Antibody side chains at a helix-and-loop site on a NUDIX protein

This site on a bacterial NUDIX domain-containing protein poses a problem of mixed chemistry. A helix bearing polar and greasy side chains lies beside loops containing proline, glycine, methionine and valine. An antibody Fv has to cover the nonpolar patches while leaving the polar groups among them with water or a hydrogen-bond partner. Nothing here has been made or assayed: structures and outcomes alike are computed.

Target sequence: MAEKVYGFVLRDGEEERELLVFEHAGIPEAGLQVPGGTVEVGETPLQAVSREVLEESGLPLGGWEAATTFEANGQLWRCYVTTPAMVLPDTWRCEPLGPERAQGLRFEYRWTPLEGGDELAGAQEEARRAVAAFVAGRGG

Starting Fv: VH: EVQLQQSGTVLARPGTSVKMSCKASGYTFTSDYMHWVKQRPGQGLEWIGSIYTSNGTSNYKQKFKGKAKLTAVTSASTAYMEVNSLTNEDSAVYYCTRDDFLSKSEYWGQGTLVTVSA VL: DIQMTQTTSSLSASLGDRVTIGCRASQDITMILNWYQQKPDGAVRLLIYYADRLQSGVPSRFSGSGSGTHFSLTISNLEQEDIGTYFCHQYVDLPYTFGSGTKLEIK

Computed backbone of the complex, before any changes:
């Protein structure tokens, strides 16, 4: 069974906690997403979330905490959260890394409120709500 | 072309401070990190800390907290490092390096030699 | 702190040789690792980023491999200009750390 990981990168905004999200340049129907992907053979979920976030956003982040795990689309989804100490840009464009060549896709990164912001695509919105509950449960 | 030009060699007395500079040219530095690296004679590279140039947010290796102070002046495209309470252990070459993960660009200054002697 | 270990401190090889320099991390750093070259005059440049990606302007005879805790830098068809010291460097977690370096000499 395929395992998927998703990286929820948080920062403390002026008024509220914010979540890092991206859009596919020129493909609005793909919706708003967080970086993630399939755990590969021989790879741990932590290795996978670090790799996917690096490949899809350019950010070399650690400090991942398991927030929720659930089934979606016949897959096991493992959602991790981090609030890095490093200052991250407000927006940027990323050509995702690939083994031999870019797929021609470009991701445009920005921040949205963790709660009350724009809705994420498909089952990722369910993941966002679970992550938000997890973060709130830790003291709020 | 992108270039980091560091200030010149410093000969200093123990107990004093030195402030060295790293001036960027060939780009406008506003939203990236400047890192500082120490190399004692005949030894390897040691990361000191980093500063986010637009807002001055800094991170330091623990041994350098209180010892080194990083600042940046974005209008002058210049980052600075001040090392206080100098001892012989501070005699080293100090490098600045610009790190921009997003564009995969990285540049190193030529190094500043600091020699501390009585 | 994540320790980066380069067990070979110096290496001697001939022009045209293929050399491999190893690096180990004390914990899993995935592939968030750079390789640097320091020339004898002290100049430092990035060769490889993300463990296996060639930096722009670096000759293709340089290549990187590995993930997790074991990494290698390979130099094929060694040239005189390749004299220097090679450092691995992790940038996944603070404080960022370097290996102790491997000095390459050409006999």

Numbering is sequential along each chain. Binder residues carry VH or VL, and all others belong to the target. Each step is made on the working design, the best so far, and compared with it.

The first step changes VL Asp28 to Arg, at a CDR-L1 position with no steady target contact. The change makes predicted binding much weaker. No reliable pose emerges, and the contacts do not explain why reversing this charge costs so much.

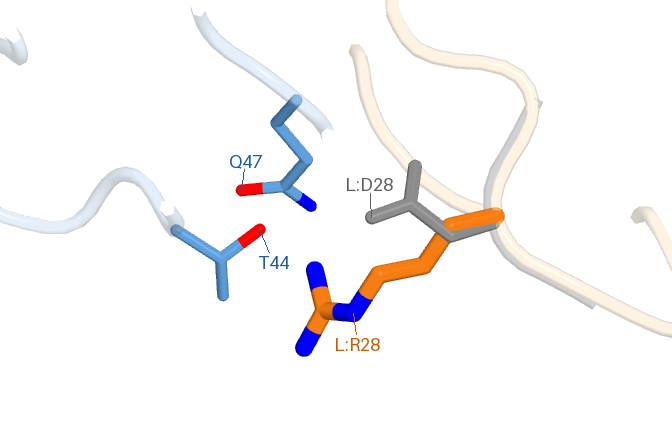
VL Asp28 to Arg, laid onto the earlier pose near Thr44 and Gln47, with the old side chain gray, the new one orange and target residues blue. Only one of the repeated predictions is pictured each time, with dashes for its possible hydrogen bonds; the text follows the consensus of the predictions, so the two can differ.

Next, the same VL Asp28 goes to Gly. This variant is predicted to be a worse binder than the working design. Its placement is also uncertain. Since removing the side chain hurts too, the aspartate may help shape its loop or supply a useful charge.

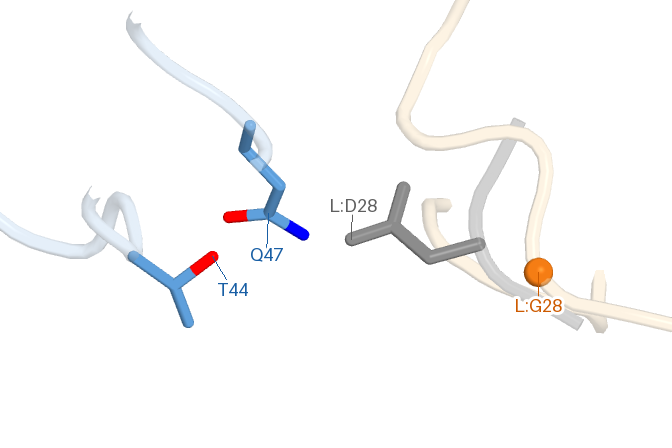
VL Asp28 to Gly, with Thr44 and Gln47.

VL Tyr91, which rests against Pro60 from CDR-L3, becomes Met. The modelled bond with the target is much weaker than in the working design. The Fv finds no dependable position. Aromatic rings stack well on proline, and flexible methionine may be a poor substitute.

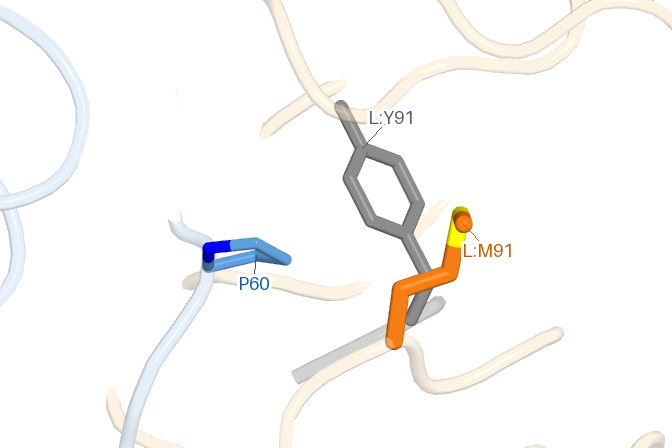
VL Tyr91 to Met, with Pro60.

In CDR-H3, VH Phe101 packs against Pro60 and Met86, and this step changes it to Tyr. Predicted recognition of the target is poorer. There is no trustworthy pose to inspect, but the added hydroxyl may lack a partner between these nonpolar residues.

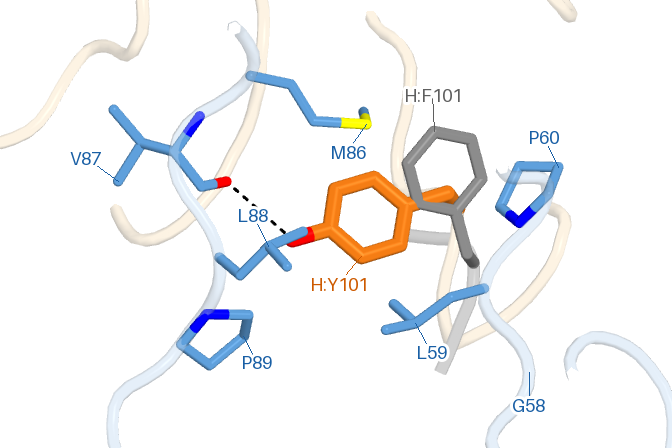
VH Phe101 to Tyr, with Pro60, Met86 and nearby loop residues.

Two changes come together: VL Ile32 to Val, at a contact with Pro60, and VL Tyr50 to Glu, at a CDR-L2 contact with Leu54. The prediction flags a large affinity loss. The pose is unresolved. One change trims a greasy side chain and the other brings charge toward a leucine, so either could be responsible.

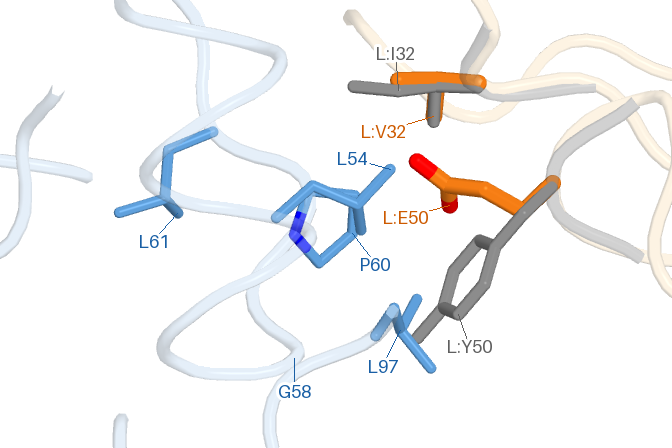
VL Ile32 to Val and VL Tyr50 to Glu, laid onto the earlier pose near Leu54, Pro60 and Leu61.

VH Leu102, a CDR-H3 residue lying against Trp92, becomes Arg. Affinity is estimated to be higher, and this variant becomes the working design. The arginine keeps the Trp92 contact, while neighbouring VH Phe101 gains Gly58 and Trp92 and leaves Met86. Arginine can lay its flat, charged end on an aromatic ring, which may account for the gain.

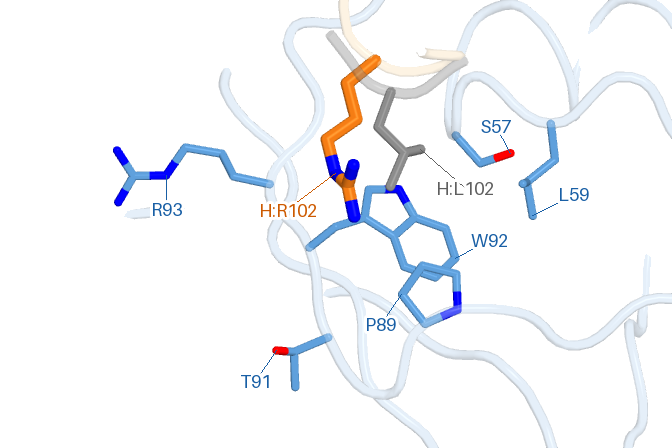
VH Leu102 to Arg, with Trp92, Pro89 and Arg93.

The next step changes both VL Ile32 and VL Tyr50 to Arg. In the working design, the isoleucine touches Pro60 and Leu61, while the tyrosine packs against Arg51 and Leu54 and hydrogen-bonds to the Arg51 backbone. The pair makes predicted binding far weaker. No clear pose forms. Positive charge probably suits neither the greasy residues nor Arg51, though the two effects cannot be separated.

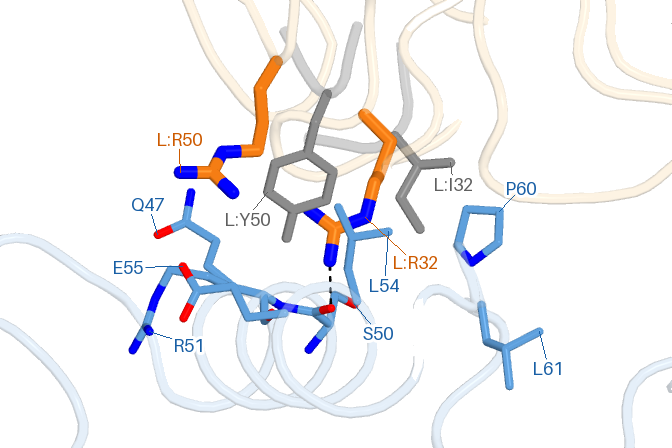
VL Ile32 to Arg and VL Tyr50 to Arg, with Arg51, Leu54, Pro60 and Leu61.

VL Tyr50, with those same helix contacts, now goes to Leu on its own. The variant is expected to be a worse binder. Leucine holds Leu54 but loses both the packing and the hydrogen bond at Arg51. VL Met31 picks up Arg51, and VL Thr30 lets go of Leu46. Nonpolar bulk alone apparently cannot replace the tyrosine's reach and hydroxyl.

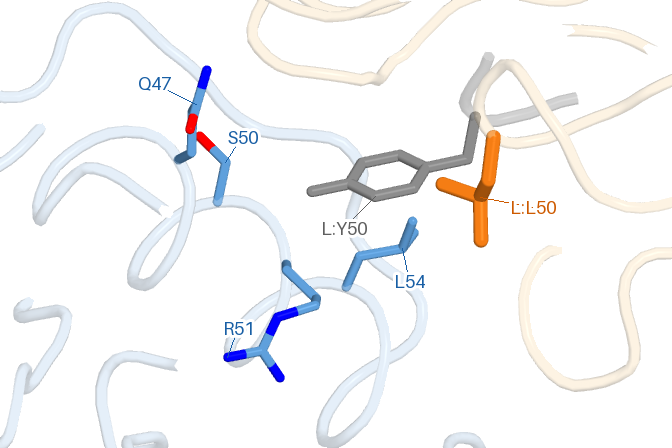
VL Tyr50 to Leu, with Gln47, Ser50, Arg51 and Leu54.

VH Asn59 in CDR-H2 and VL Tyr96 in CDR-L3 each only graze Met86. This step changes VH Asn59 to Ala and VL Tyr96 to Glu. The computed bond with the target is much weaker. The Fv has no settled placement, and such light contacts explain little. Charge near Met86 or disturbed packing between VH and VL could be involved.

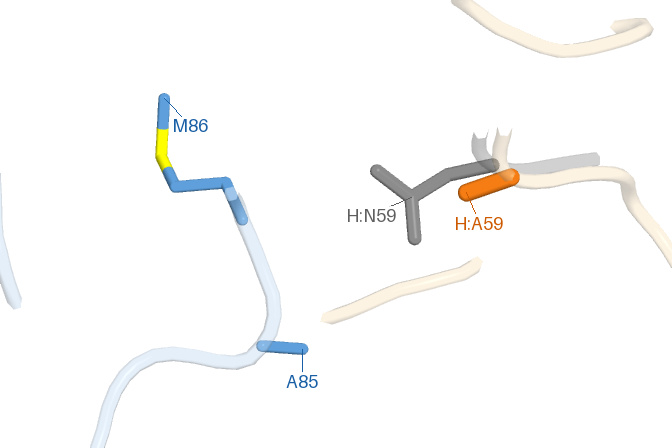
VH Asn59 to Ala, with Ala85 and Met86.

VL Leu94, which packs against Met86 from CDR-L3, becomes Asp. Predicted recognition is far poorer. No convincing pose results. A carboxylate pressed against methionine would shed water without gaining a partner, a likely source of the loss.

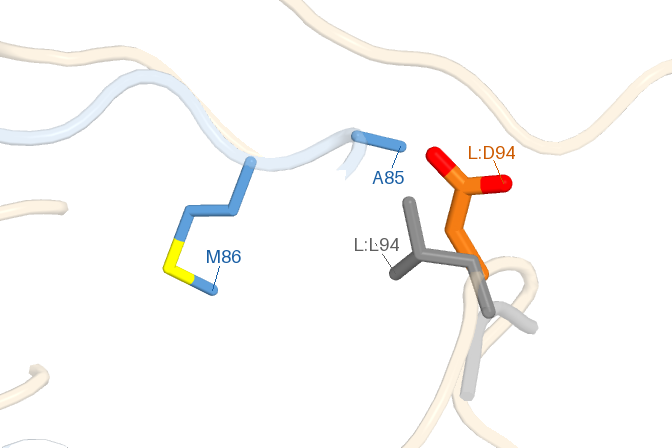
VL Leu94 to Asp, with Ala85 and Met86.

VH Tyr52 covers Val87 and Pro89 from CDR-H2, and here it becomes Arg. The prediction flags an affinity loss. Arginine still touches Val87 and adds a hydrogen bond to its backbone, but gives up Pro89. VH Thr57 also loses Val87, and VH Phe101 loses Gly58. The new bond seems not to repay the lost packing.

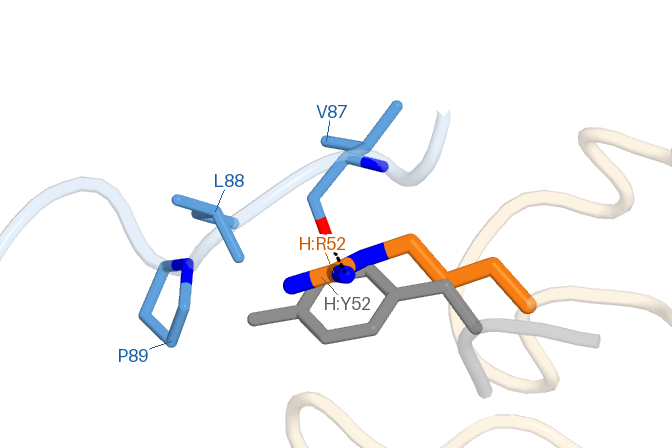
VH Tyr52 to Arg, with Val87, Leu88 and Pro89.

VH Asn59 to Ile, at the edge of Met86, is combined with VL Tyr50 to Arg, at the contact with Arg51 and Leu54. Affinity is estimated to be much lower. The pose is again uncertain. Both variants with arginine at VL position 50 fare badly, consistent with repulsion from Arg51, but neither isolates it.

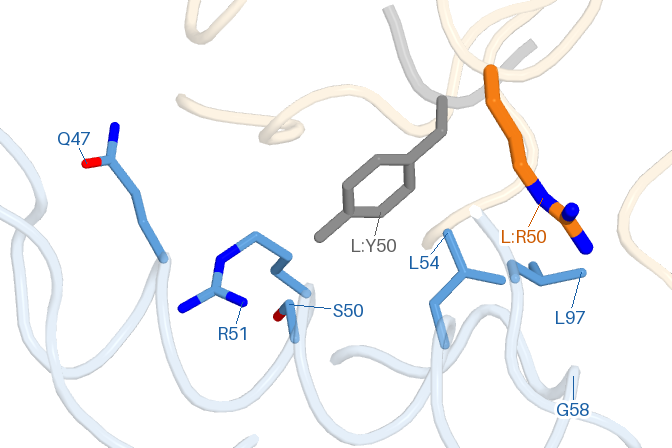
VL Tyr50 to Arg, with Ser50, Arg51 and Leu54.

VL Ile32, the CDR-L1 contact with Pro60 and Leu61, goes to Thr. This makes predicted binding much weaker. No reliable pose is found. Threonine is smaller and more polar, and probably covers this greasy patch poorly.

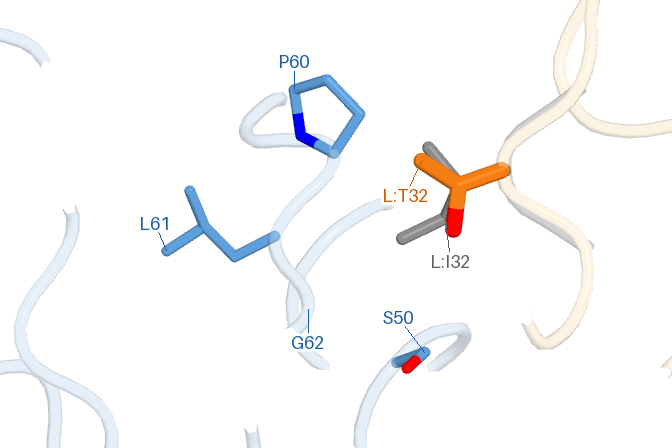
VL Ile32 to Thr, laid onto the earlier pose near Pro60 and Leu61.

The same VL Ile32 then goes to Leu. The variant is predicted to be a far better binder and becomes the working design. Leucine touches the same Pro60 and Leu61, but the pose shifts. VL Met31 gains Ser50 and Arg51, and VH Phe101 trades Gly58, Leu59 and Trp92 for Leu88. Moving the branch one carbon outward keeps the nonpolar bulk and may let the Fv seat better against the helix.

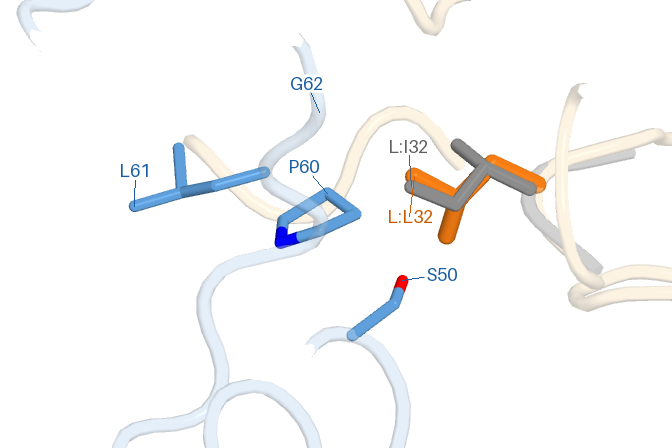
VL Ile32 to Leu, with Ser50, Pro60, Leu61 and Gly62.

The next step pairs VH Arg102 to His with VL Thr30 to Ser. The arginine now touches Gly58 and hydrogen-bonds to its backbone. The threonine, in CDR-L1, packs against Leu46, Gln47 and Ser50 and hydrogen-bonds to Ser50. The modelled bond with the target is weaker. In a shifted pose, histidine touches Glu55 and Leu97 and bonds to the Glu55 backbone, while serine only brushes Gln47 and Ser50. VH Tyr33 and VH Tyr52 lose Val87, although VH Asn59 bonds to its backbone and CDR-H2 gains Pro89. A looser hold on the helix and Val87 may explain the loss, and either change could cause it.

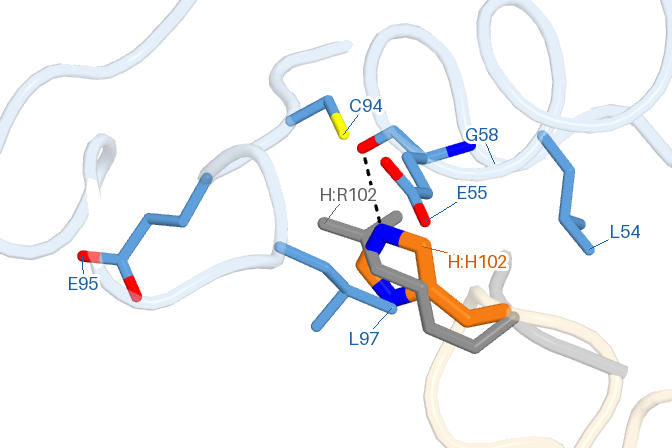
VH Arg102 to His, with the old binder laid onto the new pose near Glu55, Gly58 and Leu97.

VH Thr57 to Lys, at a CDR-H2 contact with Val87, comes with VL Val92 to Tyr, where CDR-L3 skims Gly62 and Gly63. Predicted recognition improves, and both changes enter the working design. Lysine hydrogen-bonds to the Ala85 backbone. Tyrosine packs along Gly62, Gly63 and Trp64, with a backbone-to-backbone hydrogen bond to Gly63 and a bond to the Trp64 backbone. VL Met31 gains Leu54, while VL Tyr91 loses Pro60 and VL Leu94 loses Met86. Both new side chains seem to exploit exposed backbone, so neither can take sole credit.

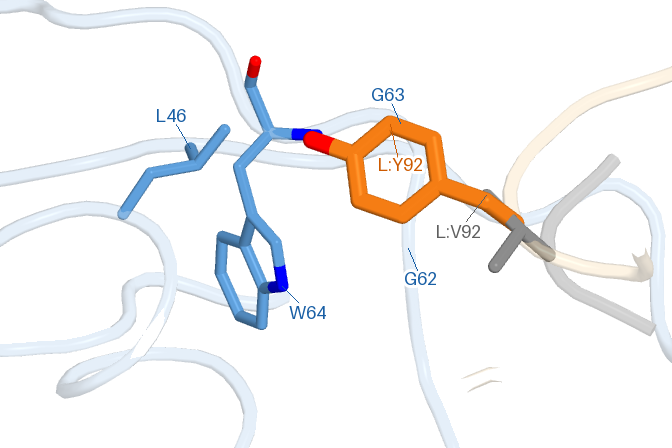
VL Val92 to Tyr, with Leu46, Gly62, Gly63 and Trp64.

VH Phe101, lying against Pro60 and Met86, becomes Trp. The prediction flags little or no difference in affinity, and phenylalanine stays. The larger ring keeps both contacts and adds Gly58, Leu59 and Pro89, while VH Lys57 gains Val87. There appears to be room for it, but the contacts do not explain why wider coverage brings no gain.

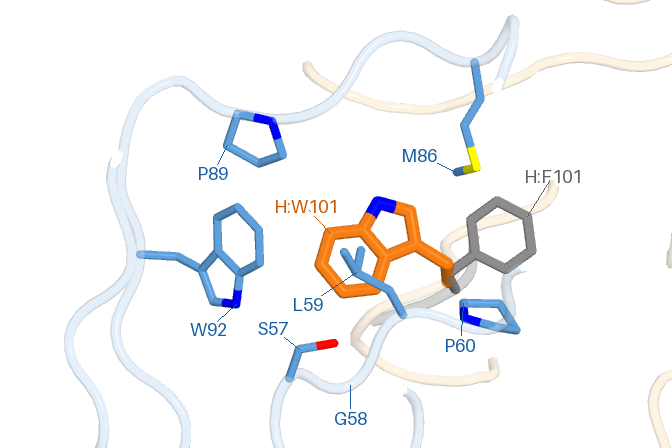
VH Phe101 to Trp, with Gly58, Leu59, Pro60, Met86 and Pro89.

The best design overall carries VH Leu102 to Arg, VH Thr57 to Lys, VL Ile32 to Leu and VL Val92 to Tyr. It is predicted to bind far better than the starting Fv, with a confidently modelled interface.

Final Fv: VH: EVQLQQSGTVLARPGTSVKMSCKASGYTFTSDYMHWVKQRPGQGLEWIGSIYTSNGKSNYKQKFKGKAKLTAVTSASTAYMEVNSLTNEDSAVYYCTRDDFRSKSEYWGQGTLVTVSA VL: DIQMTQTTSSLSASLGDRVTIGCRASQDITMLLNWYQQKPDGAVRLLIYYADRLQSGVPSRFSGSGSGTHFSLTISNLEQEDIGTYFCHQYYDLPYTFGSGTKLEIK

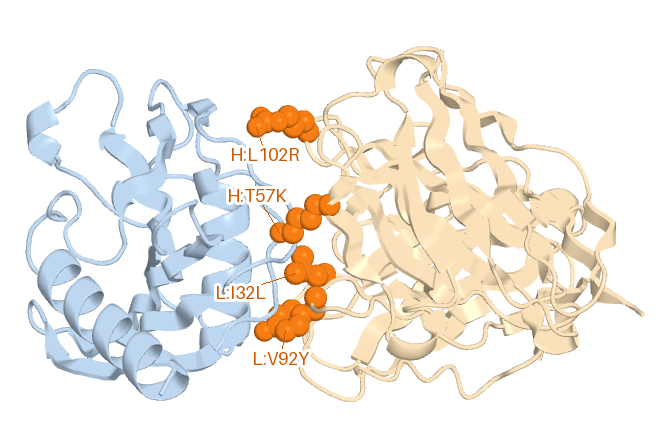
The final complex, with the target pale blue, the binder pale orange and side chains that differ from the start as orange spheres.

Against this target, the predictions favor nonpolar cover centred on Pro60, with leucine at VL 32 and phenylalanine or tryptophan at VH 101. Along the helix, they favor keeping VL Thr30, VL Met31 and VL Tyr50. At Met86 and Val87, VH Tyr33 and VH Tyr52 supply aromatic packing, with the former also bonding to backbone. VL Tyr92 and VH Lys57, favored as a pair, reach backbone at Gly63, Trp64 and Ala85. Arginine is preferred to leucine at VH 102, although it has no steady contact in the final model.

The predictions disfavor a small polar residue at VL 32, a hydroxyl at VH 101, acid at VL 94, and replacing the rings of VH Tyr52, VL Tyr50 or VL Tyr91. They also favor keeping VL Asp28, which starts without a steady contact and ends up against Leu46.